# Designing a nanobody against a Serratia MoaF-like domain-containing protein

Target, a MoaF-like domain-containing protein from Serratia: MQADNSQFIALGKVVQVNVGDIEYKLDFSDNKTMTFTGIGADSQDDTDTVEYTAIKIRPQVYMVYWHEPKSGDNVVHIEDYLRGEVYTNIASKDGGFTHMKGRLKIVGRSEK

Starting nanobody, numbered sequentially along the chain: EVQLLESGGGEVQPGGSLRLSCAASGFTVSSSIMHWYRQAPGKQREWVSTIRDTGKIRYAESVKGRFTISRDNAKNTLYLQMSSLRAEDTAVYYCARQRYSVFGLKVWGQGTLVTVKP

The predicted pose of the binder on its target:
Amino acid sequence: MQADNSQFIALGKVVQVNVGDIEYKLDFSDNKTMTFTGIGADSQDDTDTVEYTAIKIRPQVYMVYWHEPKSGDNVVHIEDYLRGEVYTNIASKDGGFTHMKGRLKIVGRSEK
Amino acid sequence: EVQLLESGGGEVQPGGSLRLSCAASGFTVSSSIMHWYRQAPGKQREWVSTIRDTGKIRYAESVKGRFTISRDNAKNTLYLQMSSLRAEDTAVYYCARQRYSVFGLKVWGQGTLVTVKP
């Protein structure tokens, strides 16, 4: 089921996420799908397009989640645009669970 | 338990060659994204090469044409063949395993030292 992402603060935007040494761009090009892409030289081919859901928790704070068909992982972010913070939670197909806190910022508009 | 054990480092003259190995356990090398990184004294860890589960290979510009990444699925081992070695290649070399994921989390080996004598 697709939620209505029309209220998502980052709809039509590109969001950069930094967690530890890991950098990704999240391109929220429409209200159904998002494409992530690794930024570093070691991650140029780390890209997938996923169906996402963004739930407004409070002004400028969203729970954003998706399934990754390539990895089989499920990802839940808390994206705090007021503080520029992201909490990422990854439930892996093999039963692993990774959770991290990092930074996020809107870095541009999506190129539709 | 996922483990990576690098070997094959040592001292070599400029222009020389070395082959590094990374013996893997707890996962299958051929179904993973595998990397080599290196870290010279006083510098940040630098990406060297990647072989993806699909077999797609990439190299850092500084090593392209001199280094070759490969794997042996029967031995579950990743390799880095280094040739035309230069002083700036002196570093501790690490192999790393990456799963497919939006954040590409990595598991690291302990490293093997390569010293290219001036």

Every structure and binding outcome here comes from computation, not experiment.

## The CDR3 tip and its supporting contacts

The first mutant combines H35K, R58Q and L105R. Binder H35 grazes target D42, binder R58 bonds to target Q44 and D45, and binder L105 rests on target T98 and M100. Is this mutant predicted to strengthen or weaken binding?

Prediction: Weaken it. No reliable pose emerges. Losing the salt bridge to target D45 may contribute, but the three effects cannot be separated.

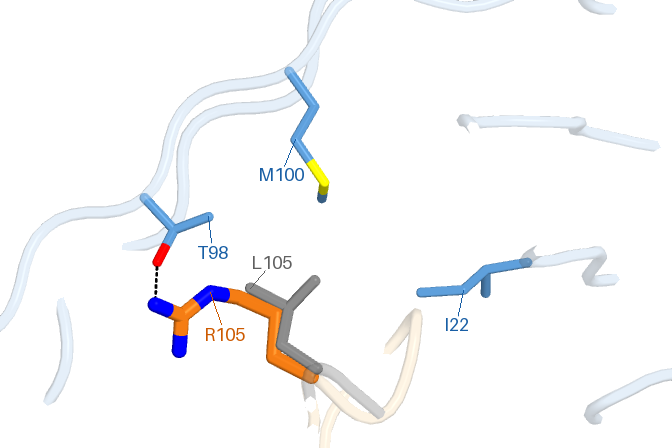
L105R beside target I22, T98 and M100, with the old side chain gray, the new one orange and target residues blue. The close-ups each come from a single predicted structure, whose polar contacts are dashed; the text counts only contacts that most of the models share.

Binder R52 pairs with target D46, while binder V102 nestles among target Y24, F36, W66, E68 and V75. What happens to modelled affinity with R52Y and V102M?

Prediction: It falls sharply. The binder has no dependable placement. Tyrosine gives up a positive charge, and methionine may crowd the valine's pocket.

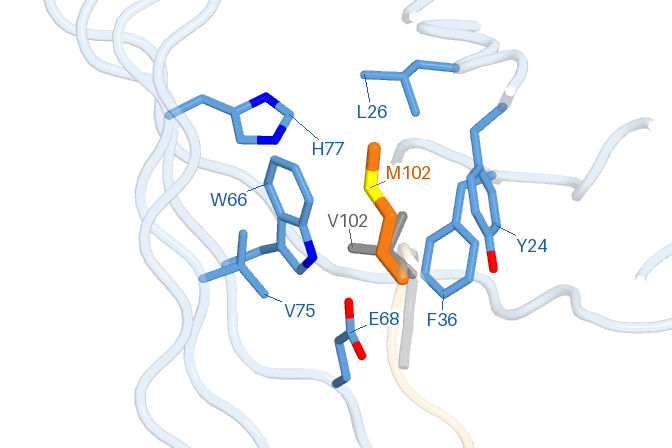
V102M among target Y24, F36, W66 and V75.

Binder F103 covers a largely hydrophobic patch on the target's strands: V17, V19, I22, H77, T88, I90 and M100. Briefly, what does F103P do to binding?

Prediction: Impairs it severely. The pose becomes uncertain, perhaps because proline restricts the loop's backbone.

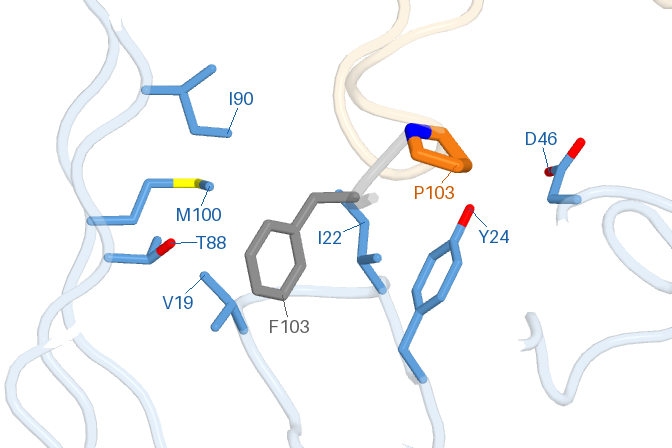
F103P laid onto the parent's pose, near target V19, I22 and I90.

Binder R58 pairs with target D45, binder Q98 hydrogen-bonds to target D46, and binder V102 occupies its aromatic pocket. Would you expect R58T, Q98H and V102F together to improve, impair or maintain binding?

Prediction: Likely to impair it greatly. No convincing complex appears. Phenylalanine may be too large, though either polar replacement could also matter.

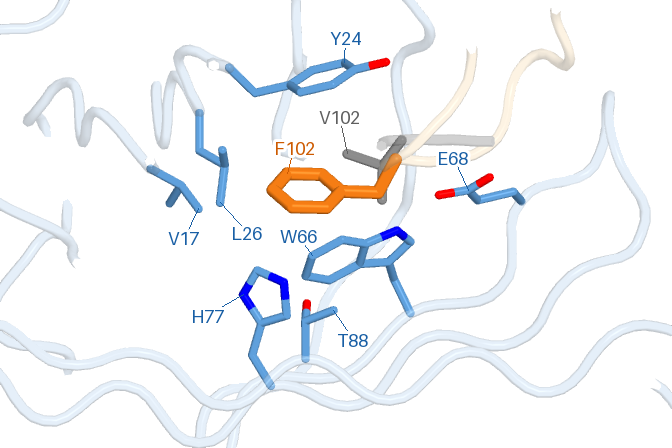
V102F among target Y24, L26, W66 and H77.

Binder Q98 bonds to target D46, and binder S101 skims target Y24, F36 and E68, among others. Gain, loss or no change from Q98R with S101H?

Prediction: Essentially no change, and the parent sequence stays. Arginine forms a salt bridge with target D46, while histidine meets target Y24 and F36 and hydrogen-bonds to E68. However, binder V102 loses its packing against target W66 and its backbone bond to E68, possibly cancelling those gains.

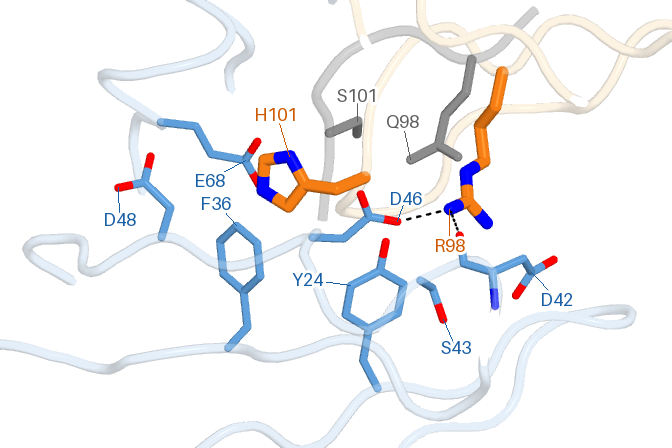
S101H and Q98R with target Y24, F36, D42, D46 and E68.

Binder F103 spans the target's strand patch, including V17, I22 and I90. How does predicted affinity change with F103V?

Prediction: It rises, and F103V enters the parent sequence. Valine keeps only the packing against target I90, so the contacts do not explain the gain.

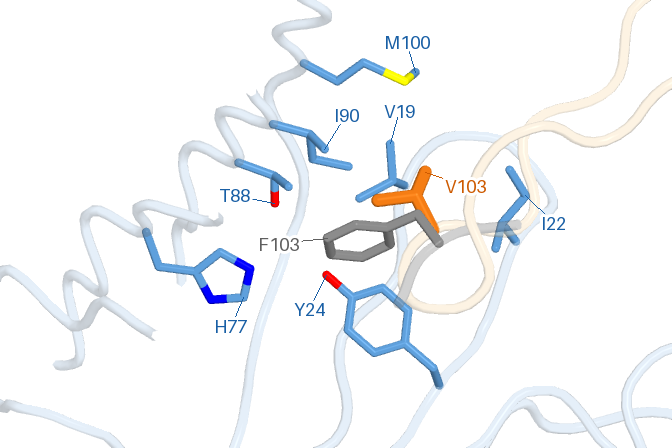
F103V against target I22, H77, I90 and M100.

In this new parent sequence, binder Q98 still hydrogen-bonds to target D46. Is Q98R alone predicted to strengthen or weaken binding?

Prediction: Weaken it. Arginine makes a salt bridge with target D46 and a hydrogen bond to target Y24. Accommodating a long, charged side chain may cost more than these bonds return.

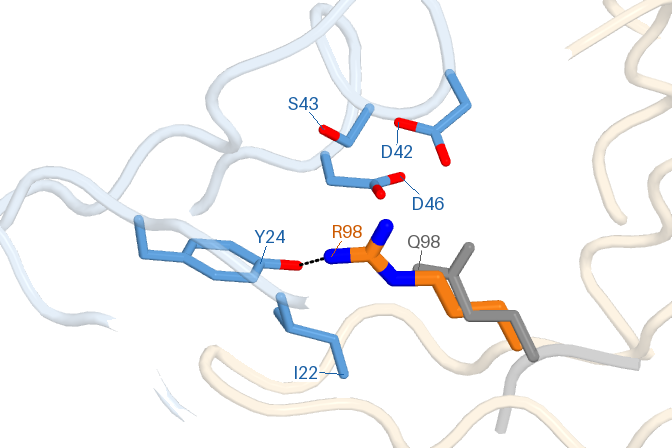
Q98R near target Y24, D42 and D46.

Binder Y100 brushes target D73, binder V103 touches target I90, and binder L105 leans on target T98. What happens to modelled affinity with Y100L, V103Y and L105R?

Prediction: It rises, and all three mutations are carried forward. Binder L100 lies against target K70, while binder R105 finds no lasting partner. Binder Y103 covers target V17, V19, I22, Y24, T88 and M100 and hydrogen-bonds to target H77. Elsewhere, binder I33 and T50 settle against target D45, while binder R52 and K56 lose salt bridges. A ring with a polar tip plausibly suits this greasy patch and its histidine, but this mutant isolates no single cause.

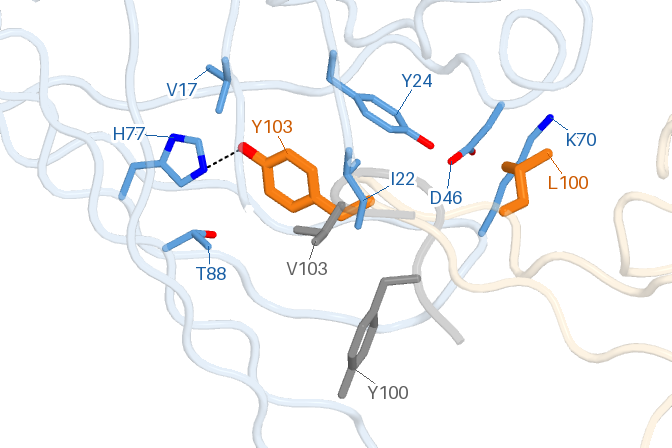
V103Y and Y100L with target V17, I22, Y24, K70 and H77.

Binder Y103 now combines broad packing with a bond to target H77. In short, what does Y103H do to binding?

Prediction: Impairs it greatly. Histidine keeps that bond and much of the packing, but exchanges target M100 for I90, and binder I33 and T50 lose their new contacts. The smaller, more polar ring may suit the patch poorly despite the hydrogen bond.

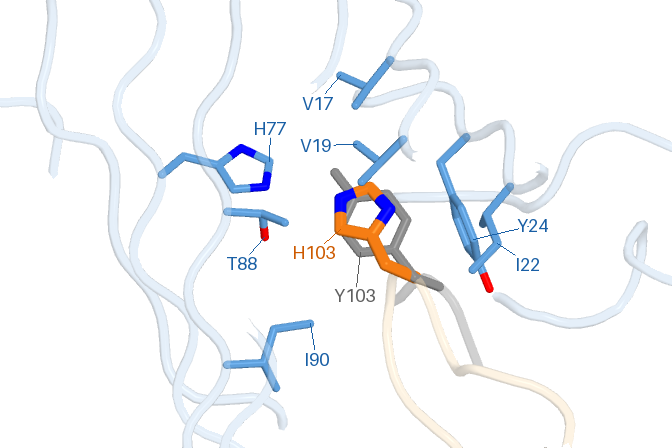
Y103H among target V17, V19, I22 and H77.

Binder Y103 reaches target V17, V19 and I22 as well as H77. Should Y103W improve, impair or maintain predicted binding?

Prediction: Likely to impair it severely. The pose shifts, with tryptophan contacting target L26, F36 and W66 and hydrogen-bonding to target E68. Binder I33 and T50 again lose their packing. The larger ring apparently cannot sit where tyrosine does.

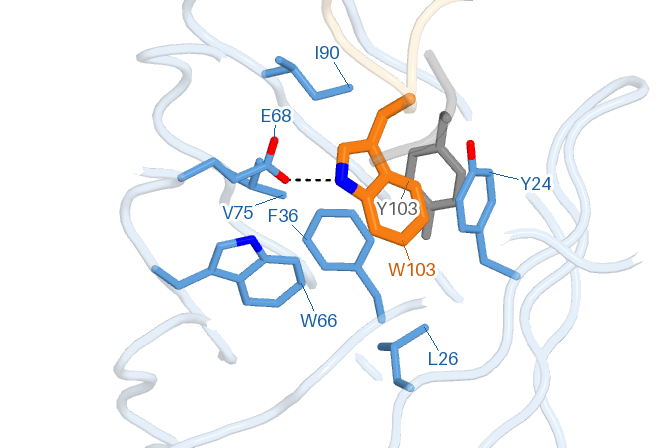
Y103W among target L26, F36, W66 and E68.

Binder D53 forms a salt bridge with target K70, and the backbone of binder G104 bonds to target Y24 and D46. Gain, loss or no change from D53T with G104D?

Prediction: A large loss. No trustworthy pose remains. Threonine removes a charge pair, while aspartate adds bulk and negative charge near target D46; either could be responsible.

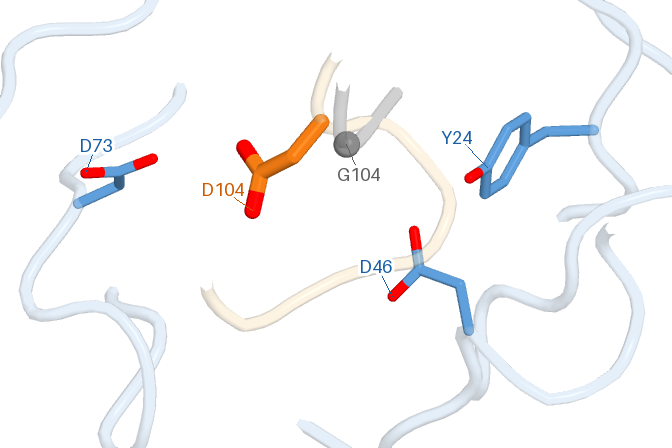
G104D laid onto the parent's pose, beside target Y24, D46 and D73.

Binder V102 sits against target Y24, F36, W66 and V75, with its backbone bonded to target E68. How does predicted affinity respond to V102T?

Prediction: It falls steeply, and the binder cannot be placed reliably. Threonine has nearly valine's shape but replaces a methyl with a hydroxyl, which suggests that this pocket needs a nonpolar occupant.

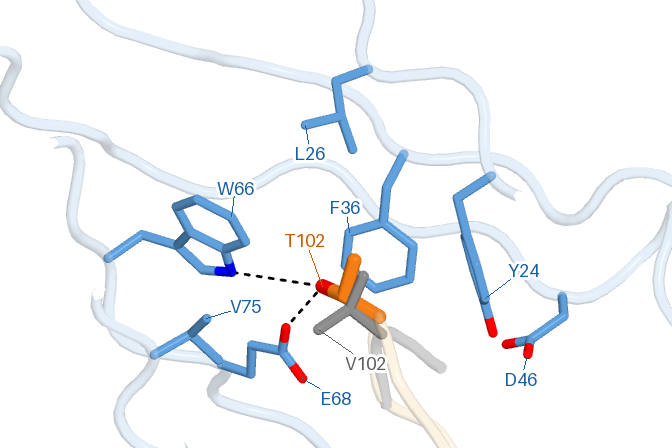
V102T among target Y24, F36, W66 and V75.

## The rim around target K70

Binder S32 has no stable target contact, and binder T54 only grazes target K70. Are S32Y and T54I together predicted to strengthen or weaken binding?

Prediction: Strengthen it, and both join the parent sequence. Neither new residue touches the target consistently, and binder R52 loses a bond to the backbone of target T47. The contacts leave this gain unexplained.

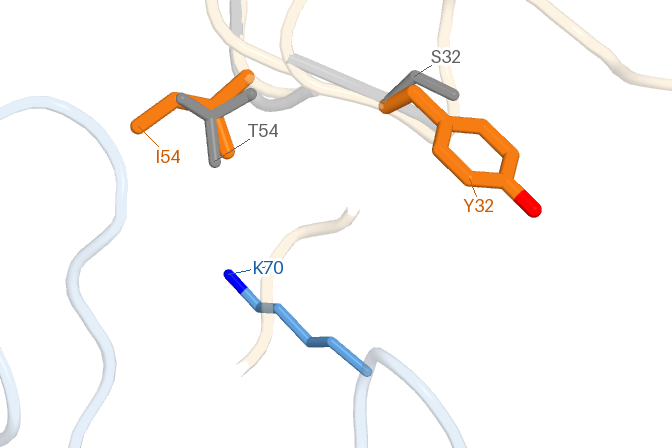
T54I and S32Y with target K70.

Binder L100 rests against target K70. What happens to modelled affinity when L100Y restores the original tyrosine?

Prediction: It falls. Tyrosine also lies against target K70, but binder R52 loses its bond to the backbone of target D45. Leucine may leave neighboring contacts better aligned.

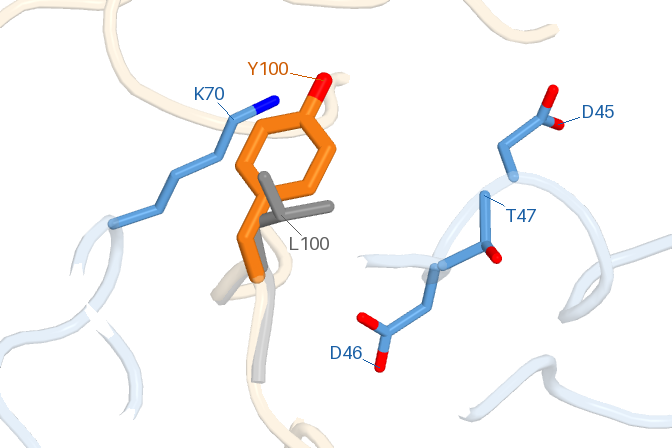
L100Y near target D45, D46, T47 and K70.

Binder S31, in CDR1, makes no persistent target contact. Briefly, what does S31D do to binding?

Prediction: No appreciable effect, so the parent sequence keeps serine. Aspartate also finds no partner, consistent with a position outside the interface.

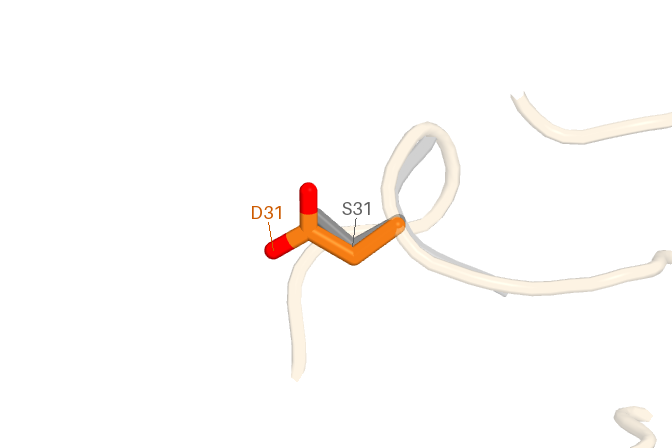
S31D, with no target residue close enough to draw.

Binder I54 likewise lacks a regular target partner. Would you expect I54S to improve, impair or maintain binding?

Prediction: Likely to impair it. Serine makes no lasting contact either, while binder K56 regains a salt bridge to target D45 and binder I33 loses its packing there. Isoleucine may act indirectly, by shaping CDR2.

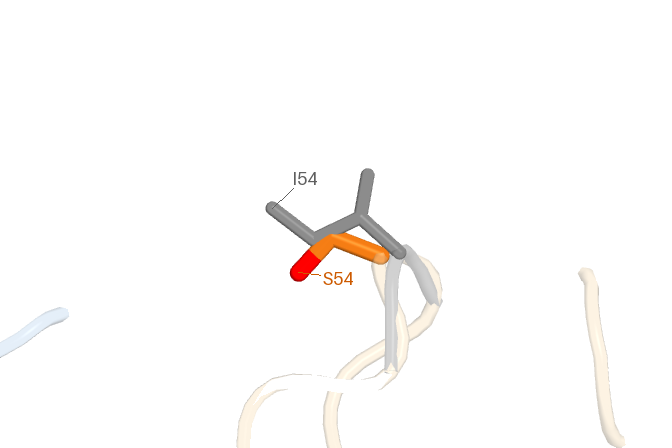
I54S, with the old binder laid onto the new pose and no target residue close enough to draw.

## CDR3 against the target's strands

The backbone of binder S101 bonds to target D46, and binder Y103 fills the patch around target H77. Gain, loss or no change from S101H with Y103L?

Prediction: A large loss, with no well-defined pose. Leucine cannot make tyrosine's hydrogen bond, and histidine may disturb the loop, but their separate effects are unknown.

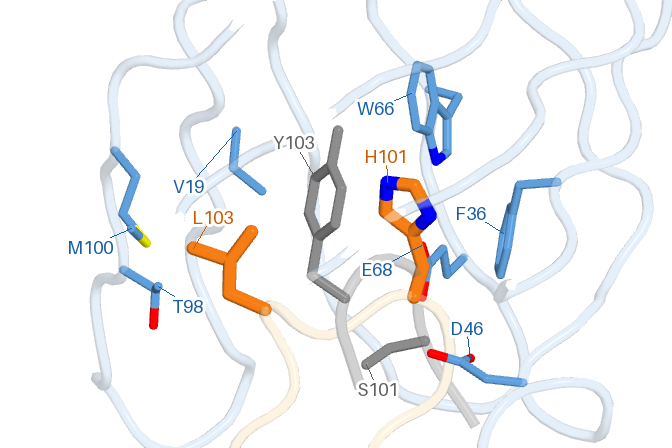
Y103L and S101H with target V19, F36, D46, E68 and M100.

## The whole interface

The best design carries S32Y, T54I, Y100L, F103Y and L105R. It is predicted to bind far better than the starting nanobody, with a confidently modelled interface.

Final sequence: EVQLLESGGGEVQPGGSLRLSCAASGFTVSSYIMHWYRQAPGKQREWVSTIRDIGKIRYAESVKGRFTISRDNAKNTLYLQMSSLRAEDTAVYYCARQRLSVYGRKVWGQGTLVTVKP

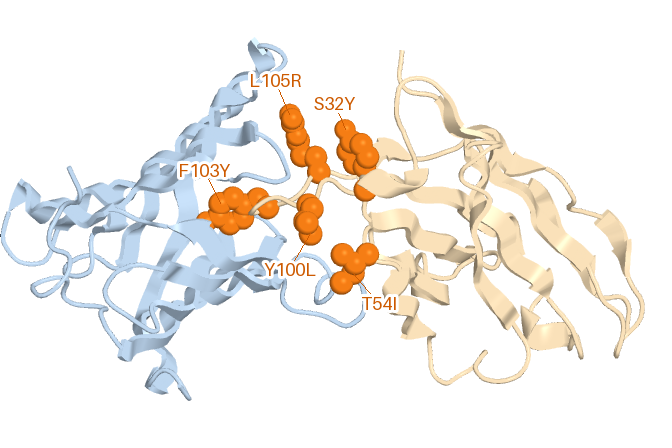
The final complex, with the target pale blue, the binder pale orange and side chains that differ from the start as orange spheres.

The predictions favor a CDR3 tip seated on the target's strands, with small, nonpolar valine at binder position 102 and tyrosine at 103 reaching target H77. Valine also outperforms phenylalanine at 103, so broader packing does not guarantee a gain. Binder S101 and G104 supply backbone hydrogen bonds, leucine is preferred to tyrosine at 100, and isoleucine to serine at 54.

Around this core, the favored design complements the target's charged loops: binder R58, R99, K106 and D53 pair with target D45, D73, D42 and K70, respectively. Binder I33, Y37, W47, T50 and R52 line the target's acidic loop from A41 to D46.

The predictions argue against threonine at binder position 102, proline, histidine or tryptophan at 103, and arginine alone at 98. Larger residues at 102 and aspartate at 104 also look risky, although that evidence comes only from combined mutations.